The target is an acetyltransferase from Kutzneria, possibly one domain of the full protein: MNNPMIVRTAQPAELAAVGELRVAAYNSDHFLDPFPAYADTLRALGSHGVVLVAVEGTQLLGTITLERWHSGSDLAVGPEEAEIRALAVSPSAQGRGVGRALVRAVVELGVEWGVRRGVRRLVLHSQPTMVTAHRLYEEVGFVRVPKRDYRSETFELLAYALEL

The starting binder is a nanobody of 122 residues: QVQLVETGGGLVQAGGSLRLSCAASGNTSSIFVMGWYRQAPGKQRELVAAIAKDGMTKYADSVQGRFTISRDNAKNAVYLQMNSLTPEDTAVYFCNAEIYDKEEGTVEYHYWGQGTQVTVSS

This is the structural model for those sequences.
């Protein structure tokens, strides 16, 4: 390939395509059966932070989002925490290190937010079945925080954190 | 201090449909999961369907494909569309809200509605 893969902030014109990539990736992994409410959430992600994309030329390969804390945050509890959301890699781009590149880039952004915004910790929830994503997070230093897991008879979400 | 108000129960013939609604009021910011449970006479209360704030859903095996749960986060409301009803679906249906403490971990604390009767006649 003559076009190198790069990771950068999504352009405003790309955000609709990024939203559809999230839905497609989650559907292909069977994590998201047809759940209209969650698909709508995935399409709209990014209003509270920075959307990163992995691209080759104009081809969108994957995305990850870093969100500022806000009153509706799923896991983050205050302005010293930022939350990673919606790691997604195009099904056609899997196995090429795209997910790893995205996770490394979002951690670099988190370090920048530590300096510029006082963020001390990156946090995320992940489903127990997302084992590939877990390995990527662990490679860059995320650790389990079991006391922050969501556990009930309905759902289980694993909490991970990285101290900056 | 969450209050749940159910509507939409009633009598329906087998093969018919009903839509249940539940609205939450009060201190709703800590509600992570909303859902529906049911209890038939002489039986234990059982999960029917649940939906998380982010849209993830779970269904009991006995209702998969026939019931659809949905959620309006702006209204703090949850809905259960019940299709292809059978007499075995006859029960009191209860709305439920699960509270999550993000720092201290999951605290299984539930708010319950008063229940709404669904009766499916043959």
């Amino acid at each position: 390939m003559n076009n190198p893969m790069i990771v950068r902030t999504a352009q405003p014109a790309e955000l609709a395509a990024v939203g559809e990539l999230r839905v497609a990736a989650y559907n292909s992994d069977h994590f998201l059966d047809p759940f209209p409410a969650y698909a709508d959430t995935l399409r709209a992600l990014g209003s509270h932070g920075v959307v990163l994309v992995a691209v080759e030329g104009t081809q969108l390969l994957g995305t990850i989002t870093l969100e500022r804390w806000h009153s509706g945050s799923d896991l983050a509890v205050g302005p010293e925490e930022a939350e990673i959301r919606a790691l997604a890699v195009s099904p056609s781009a899997q196995g090429r290190g795209v997910g790893r590149a995205l996770v490394r880039a979002v951690v670099e952004l988190g370090v920048e937010w530590g300096v510029r915004r006082g963020v001390r910790r990156l946090v995320l929830h992940s489903q127990p079945t997302m084992v590939t994503a877990h390995r990527l997070y662990e490679e860059v230093g995320f650790v389990r925080v079991p006391k922050r897991d969501y556990r009930s008879e309905t759902f289980e979400l694993l909490a991970y954190a990285l101290e900056l | 201090q969450v209050q749940l108000v159910e509507t939409g129960g009633g009598l329906v013939q087998a093969g018919g449909s009903l839509r249940l609604s539940c609205a939450a009021s009060g201190n709703t910011s800590s509600i992570f999961v909303m859902g529906w449970y049911r209890q038939a006479p002489g039986k234990q209360r059982e999960l029917v369907a649940a939906i998380a704030k982010d849209g993830m859903t779970k269904y009991a095996d006995s209702v998969q494909g026939r019931f659809t749960i949905s959620r309006d986060n702006a209204k703090n409301a949850v809905y259960l569309q019940m299709n292809s009803l059978t007499p075995e679906d006859t029960a009191v249906y209860f709305c439920n809200a699960e509270i999550y403490d993000k720092e201290e971990g999951t605290v299984e604390y539930h708010y319950w509605g008063q229940g709404t009767q669904v009766t499916v006649s043959s």

The site takes in the target's helical residues R22, Y26 and Y38, strand residue H125, a loop from G72 to V77, and a long loop stretch from P146 to L157. Numbering runs sequentially along each chain, without an antibody scheme. The structures and binding outcomes here are all computed, not measured. Each design makes substitutions in the best binder so far, which we call the parent.

We begin with D54V, in the nanobody's CDR2, and predicted binding stays about the same. D54 rests against target Y38, close to the like charge of target D74. Valine keeps the Y38 contact and makes a backbone hydrogen bond to target T41, but binder F32 loses touch with D74 and other contacts shift. Removing a repulsion brings no net gain, and we keep the parent.

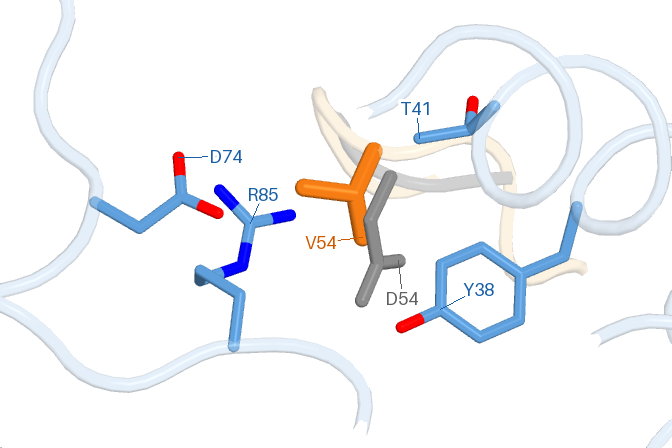
D54V is shown with target Y38, T41, D74 and R85, the old side chain in gray, the new one in orange and the target's residues in blue. Each close-up shows one of several predicted models, with close polar atoms joined by dashes; the description keeps to bonds found in a majority of the models.

A52L+M56I, both in CDR2, is predicted to strengthen binding. Binder A52 touches target F155, while leucine reaches both F155 and L157. At 56, isoleucine gives up methionine's contacts with those residues and keeps target Q127. Nearby, binder K53 gains a salt bridge to target D74, and binder D54 trades its repulsion for a salt bridge to target R22. Better hydrophobic fit and charge pairing may both contribute, though we cannot credit either substitution alone. This becomes the parent.

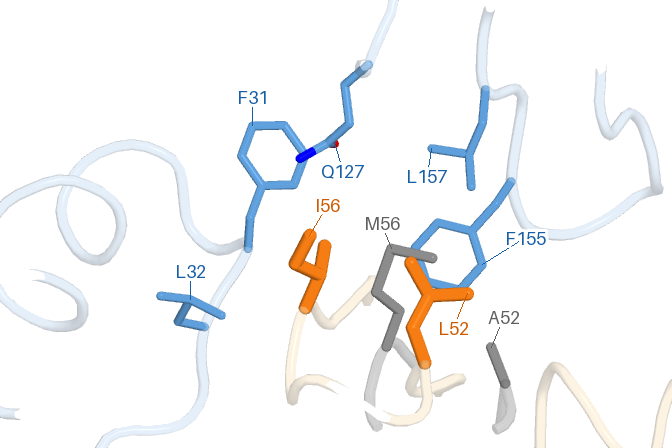
A52L and M56I are shown with target F31, L32, Q127, F155 and L157.

With A50F, also in CDR2, the nanobody is far less likely to bind, by the model. The alanine sits against target T154 and F155. With phenylalanine, the model cannot place the binder reliably, so we have no new contacts to read. The ring is probably too big for the space, and alanine stays.

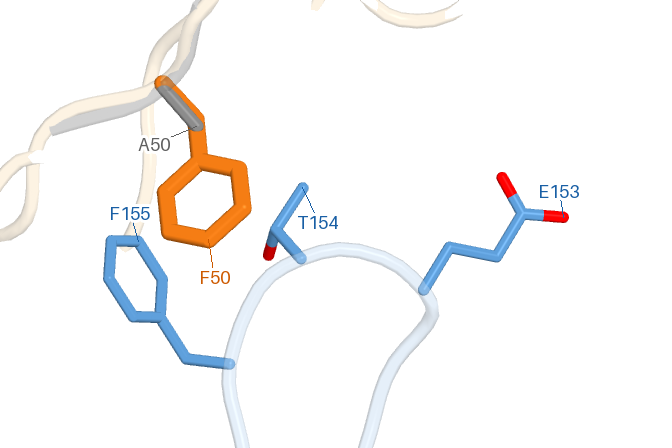
A50F, laid onto the parent's pose, is shown with target E153, T154 and F155.

Moving to CDR3, G105E leaves the modelled interaction essentially unchanged. The glycine only grazes target K147, R148 and D149. Glutamate lies against K147, but forms no salt bridge despite the opposite charges. There seems to be room here with little reward for filling it, and the parent stands.

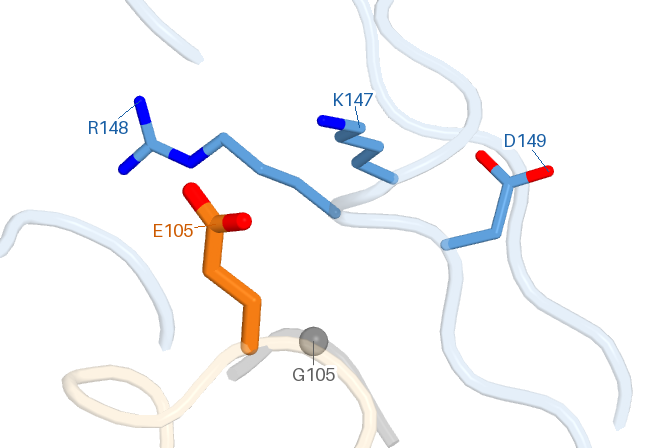
G105E is shown with target K147, R148 and D149.

D54N makes no real difference to predicted binding. Asparagine, similar in size to aspartate but neutral, keeps the backbone hydrogen bond to target R22 and loses the salt bridge. That suggests the charge pair is worth little on its own. We carry on with D54.

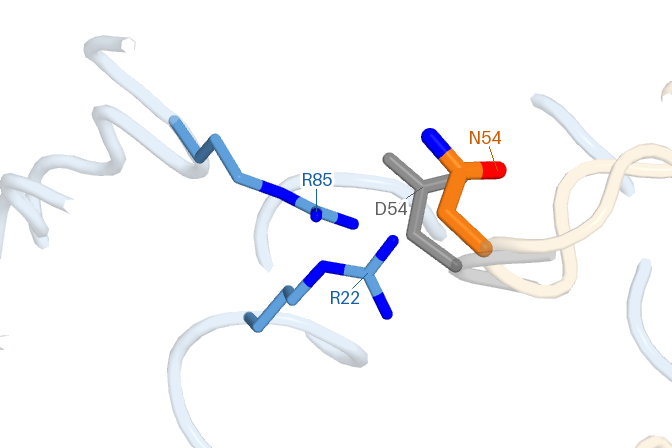
D54N is shown with target R22 and R85.

For L52V+E98Q, the modelled interaction gets much weaker. Valine still touches target F155 but falls short of L157. In CDR3, binder E98 hydrogen bonds to target Y150, S152 and T154, whereas glutamine holds only Y150. Binder L47 and A50 also lose contact with T154. A carboxylate can accept hydrogen bonds on both oxygens, which suits this cluster of hydroxyls, so the amide may be a poor stand-in. The shorter side chain at 52 may share the blame, and neither is kept.

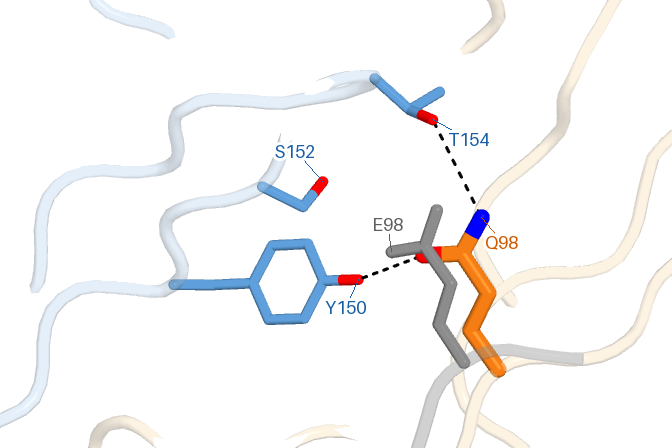
E98Q is shown with target Y150, S152 and T154.

D54F+T57V, in CDR2, is predicted to weaken binding. Phenylalanine abandons the bonds to target R22 and lies against target D74 and R85, while position 57 makes only glancing contact with either side chain. Binder E98 also sits less snugly against target T154. Since asparagine gives up the salt bridge harmlessly, a bulky ring among charged residues is a likelier problem, though T57V could contribute. The parent stays.

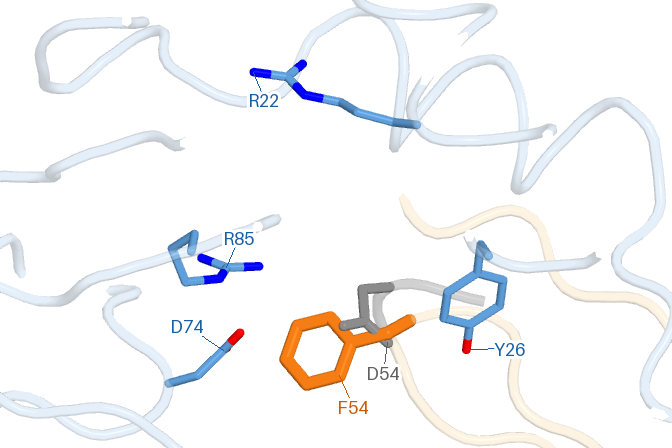
D54F is shown with target R22, Y26, D74 and R85.

With I56L, the nanobody is about as likely to bind as before, by the model. Isoleucine touches target Q127, and leucine adds target L32 and F155, while CDR3 gains backbone hydrogen bonds to target K147 and R148. These extra contacts do not translate into a predicted gain, so we retain isoleucine.

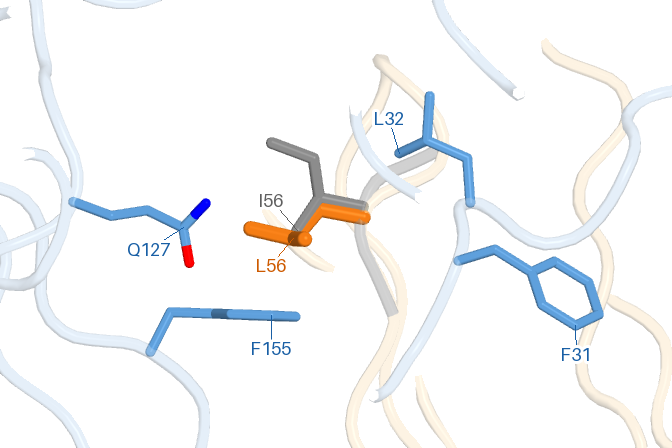
I56L is shown with target F31, L32, Q127 and F155.

The modelled interaction gets weaker with G55N+E103D. In CDR2, asparagine settles against target Y38, which glycine only brushes. In CDR3, E103 has no consistent partner, and aspartate merely skims target V77 and K147. Next to 55, binder D54 loses its bonds to target R22 and is again near the like charge of D74. Glycine may permit a loop shape that asparagine disturbs, but the pair cannot be separated, and we drop both.

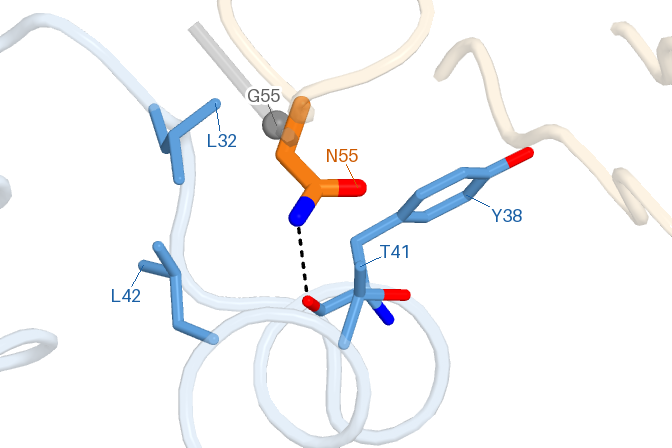
G55N is shown with target L32, Y38, T41 and L42.

K53R+Y100W makes the nanobody more likely to bind, by the model. In CDR2, arginine preserves lysine's salt bridge to target D74 and adds a hydrogen bond to the backbone of target G72. In CDR3, tryptophan lies against target H125 and Y150 as tyrosine does, though it loses the hydrogen bond to the backbone of target R148. The broader ring may cover this aromatic surface better, and arginine offers more hydrogen bond donors. Either could explain the gain, and both go into the new parent.

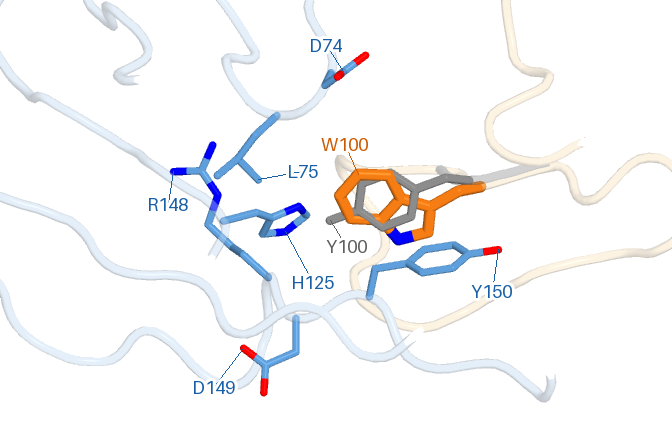
Y100W is shown with target D74, L75, H125, R148, D149 and Y150.

Predicted binding holds level with R53S+G105N. Serine replaces arginine's salt bridge and G72 bond with a hydrogen bond to target D74. Asparagine, where glycine made little contact, hydrogen bonds to the backbone of target K147 and D149. Either arginine is dispensable or the new bonds make up for its loss. We keep R53 and G105.

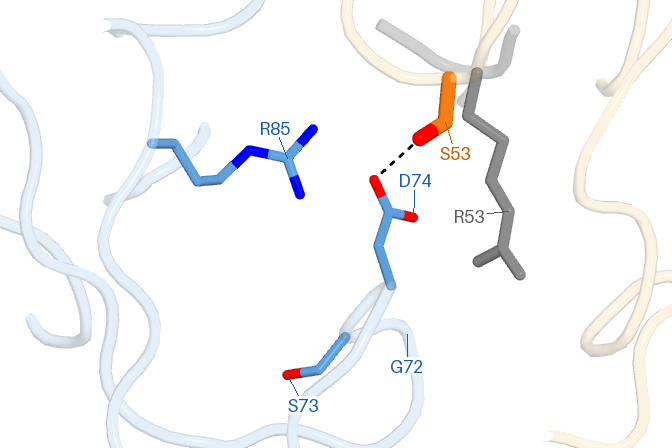
R53S is shown with target G72, S73, D74 and R85.

A50Y is predicted to weaken binding sharply. Where alanine fits against target T154 and F155, tyrosine leaves the model without a dependable arrangement of the complex. Both aromatic rings tried here behave alike, which points to a lack of room. Alanine remains.

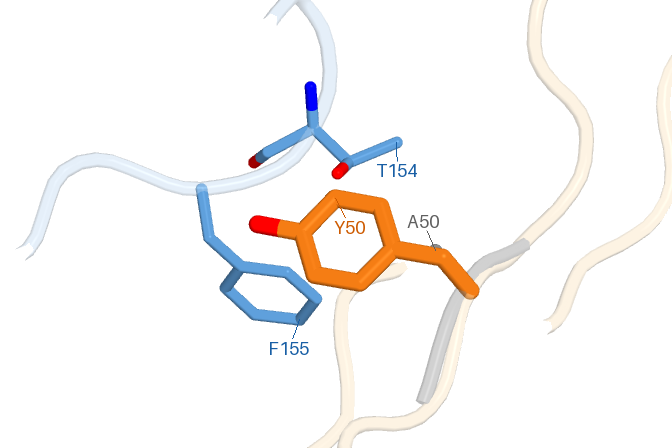
A50Y, laid onto the parent's pose, is shown with target T154 and F155.

With L52D+I56L, the nanobody is less likely to bind, by the model. Aspartate keeps contact with target F155 but loses L157. Position 56 shifts from target Y26, its partner in the current parent, to F35, Q127 and F155, and binder D54 loses its salt bridge to target R22. I56L alone is neutral in an earlier parent, so suspicion falls on L52D, which puts a charge against a hydrophobic patch. We leave both behind.

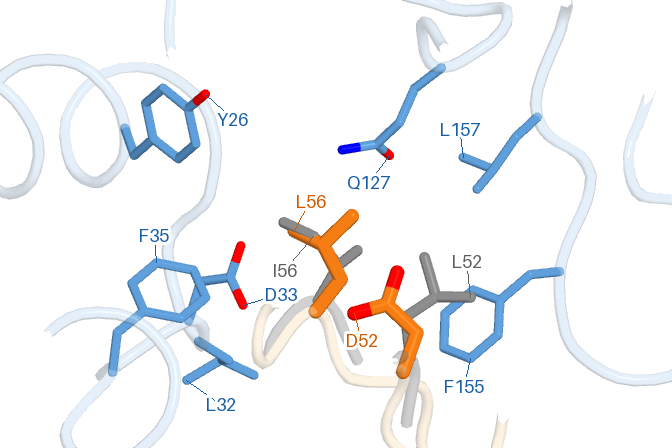
L52D and I56L are shown with target Y26, L32, D33, F35, Q127, F155 and L157.

G55E+I56W gives a weaker modelled interaction. Glutamate makes only fleeting contact with target Y38 and T41, while tryptophan keeps target Y26 and adds Q127 and M130. The contacts do not explain the decline. Both designs that replace G55 lose ground, hinting that the loop favors glycine, but each carries another substitution. The parent is unchanged.

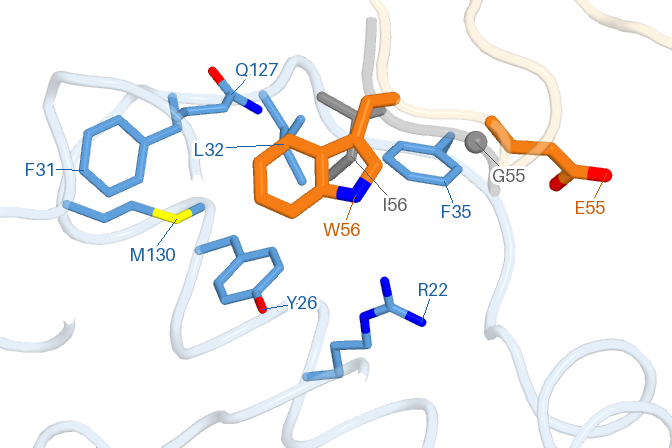
G55E and I56W are shown with target R22, Y26, F31, L32, F35, Q127 and M130.

E108P, in CDR3, is predicted to strengthen binding. Glutamate touches target S152, and proline keeps that contact while also lying against target Y150. Binder T106 gains contact with target K147 and a backbone-to-backbone hydrogen bond with target R151. Proline's ring suits an aromatic neighbor, and its rigidity may steady CDR3 alongside the target loop. We carry it forward.

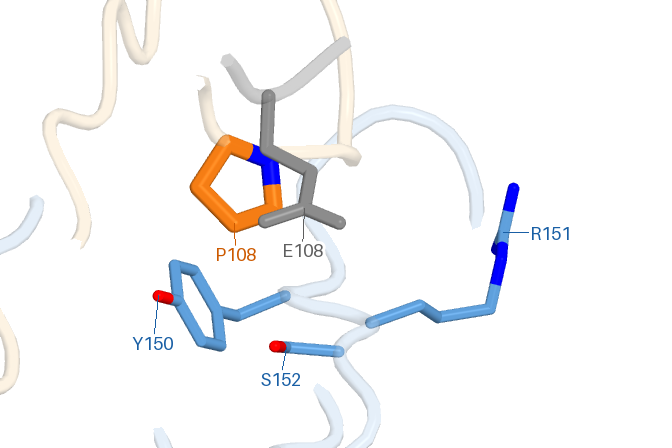
E108P is shown with target Y150, R151 and S152.

That gives us the best design overall, A52L+K53R+M56I+Y100W+E108P, with a confidently modelled interface and much stronger predicted binding than the start: QVQLVETGGGLVQAGGSLRLSCAASGNTSSIFVMGWYRQAPGKQRELVAAILRDGITKYADSVQGRFTISRDNAKNAVYLQMNSLTPEDTAVYFCNAEIWDKEEGTVPYHYWGQGTQVTVSS

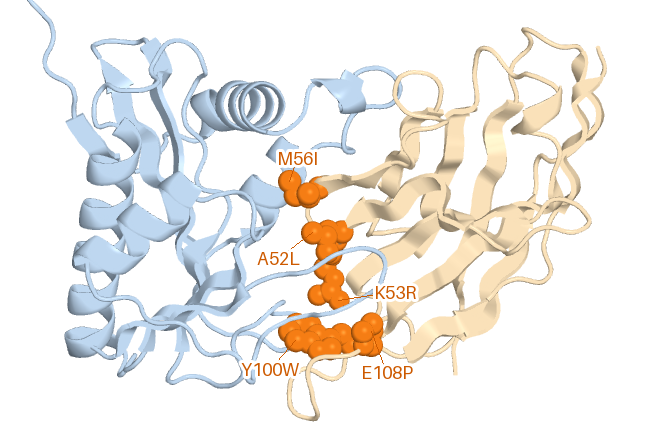
The whole final complex is shown with the target in pale blue, the binder in pale orange, and the side chains that differ from the start as orange spheres.

So what does this target want from a binder? The predictions favor a close fit along its loop from Y150 to L157. On the binder, that means a small side chain at 50 against T154 and F155, a leucine-sized hydrophobe at 52 reaching L157, and glutamate at 98 to meet the hydroxyls of Y150, S152 and T154. Around target Y150 they favor rings, tryptophan at 100 and proline at 108, though only proline's benefit is isolated. Binder F32, V33, K58, K102 and T106 also support the modelled interface, but are never varied.

The edges appear more forgiving. Binder position 53 suits a hydrogen bond donor facing target D74, 54 accepts aspartate or asparagine, 56 takes isoleucine or leucine, and 105 tolerates polar side chains. The clearest thing to avoid is an aromatic ring at 50. With less certainty, since these changes come in pairs, the predictions also disfavor shortening or charging 52, neutralizing 98, replacing G55, and placing bulky rings at 54 or 56.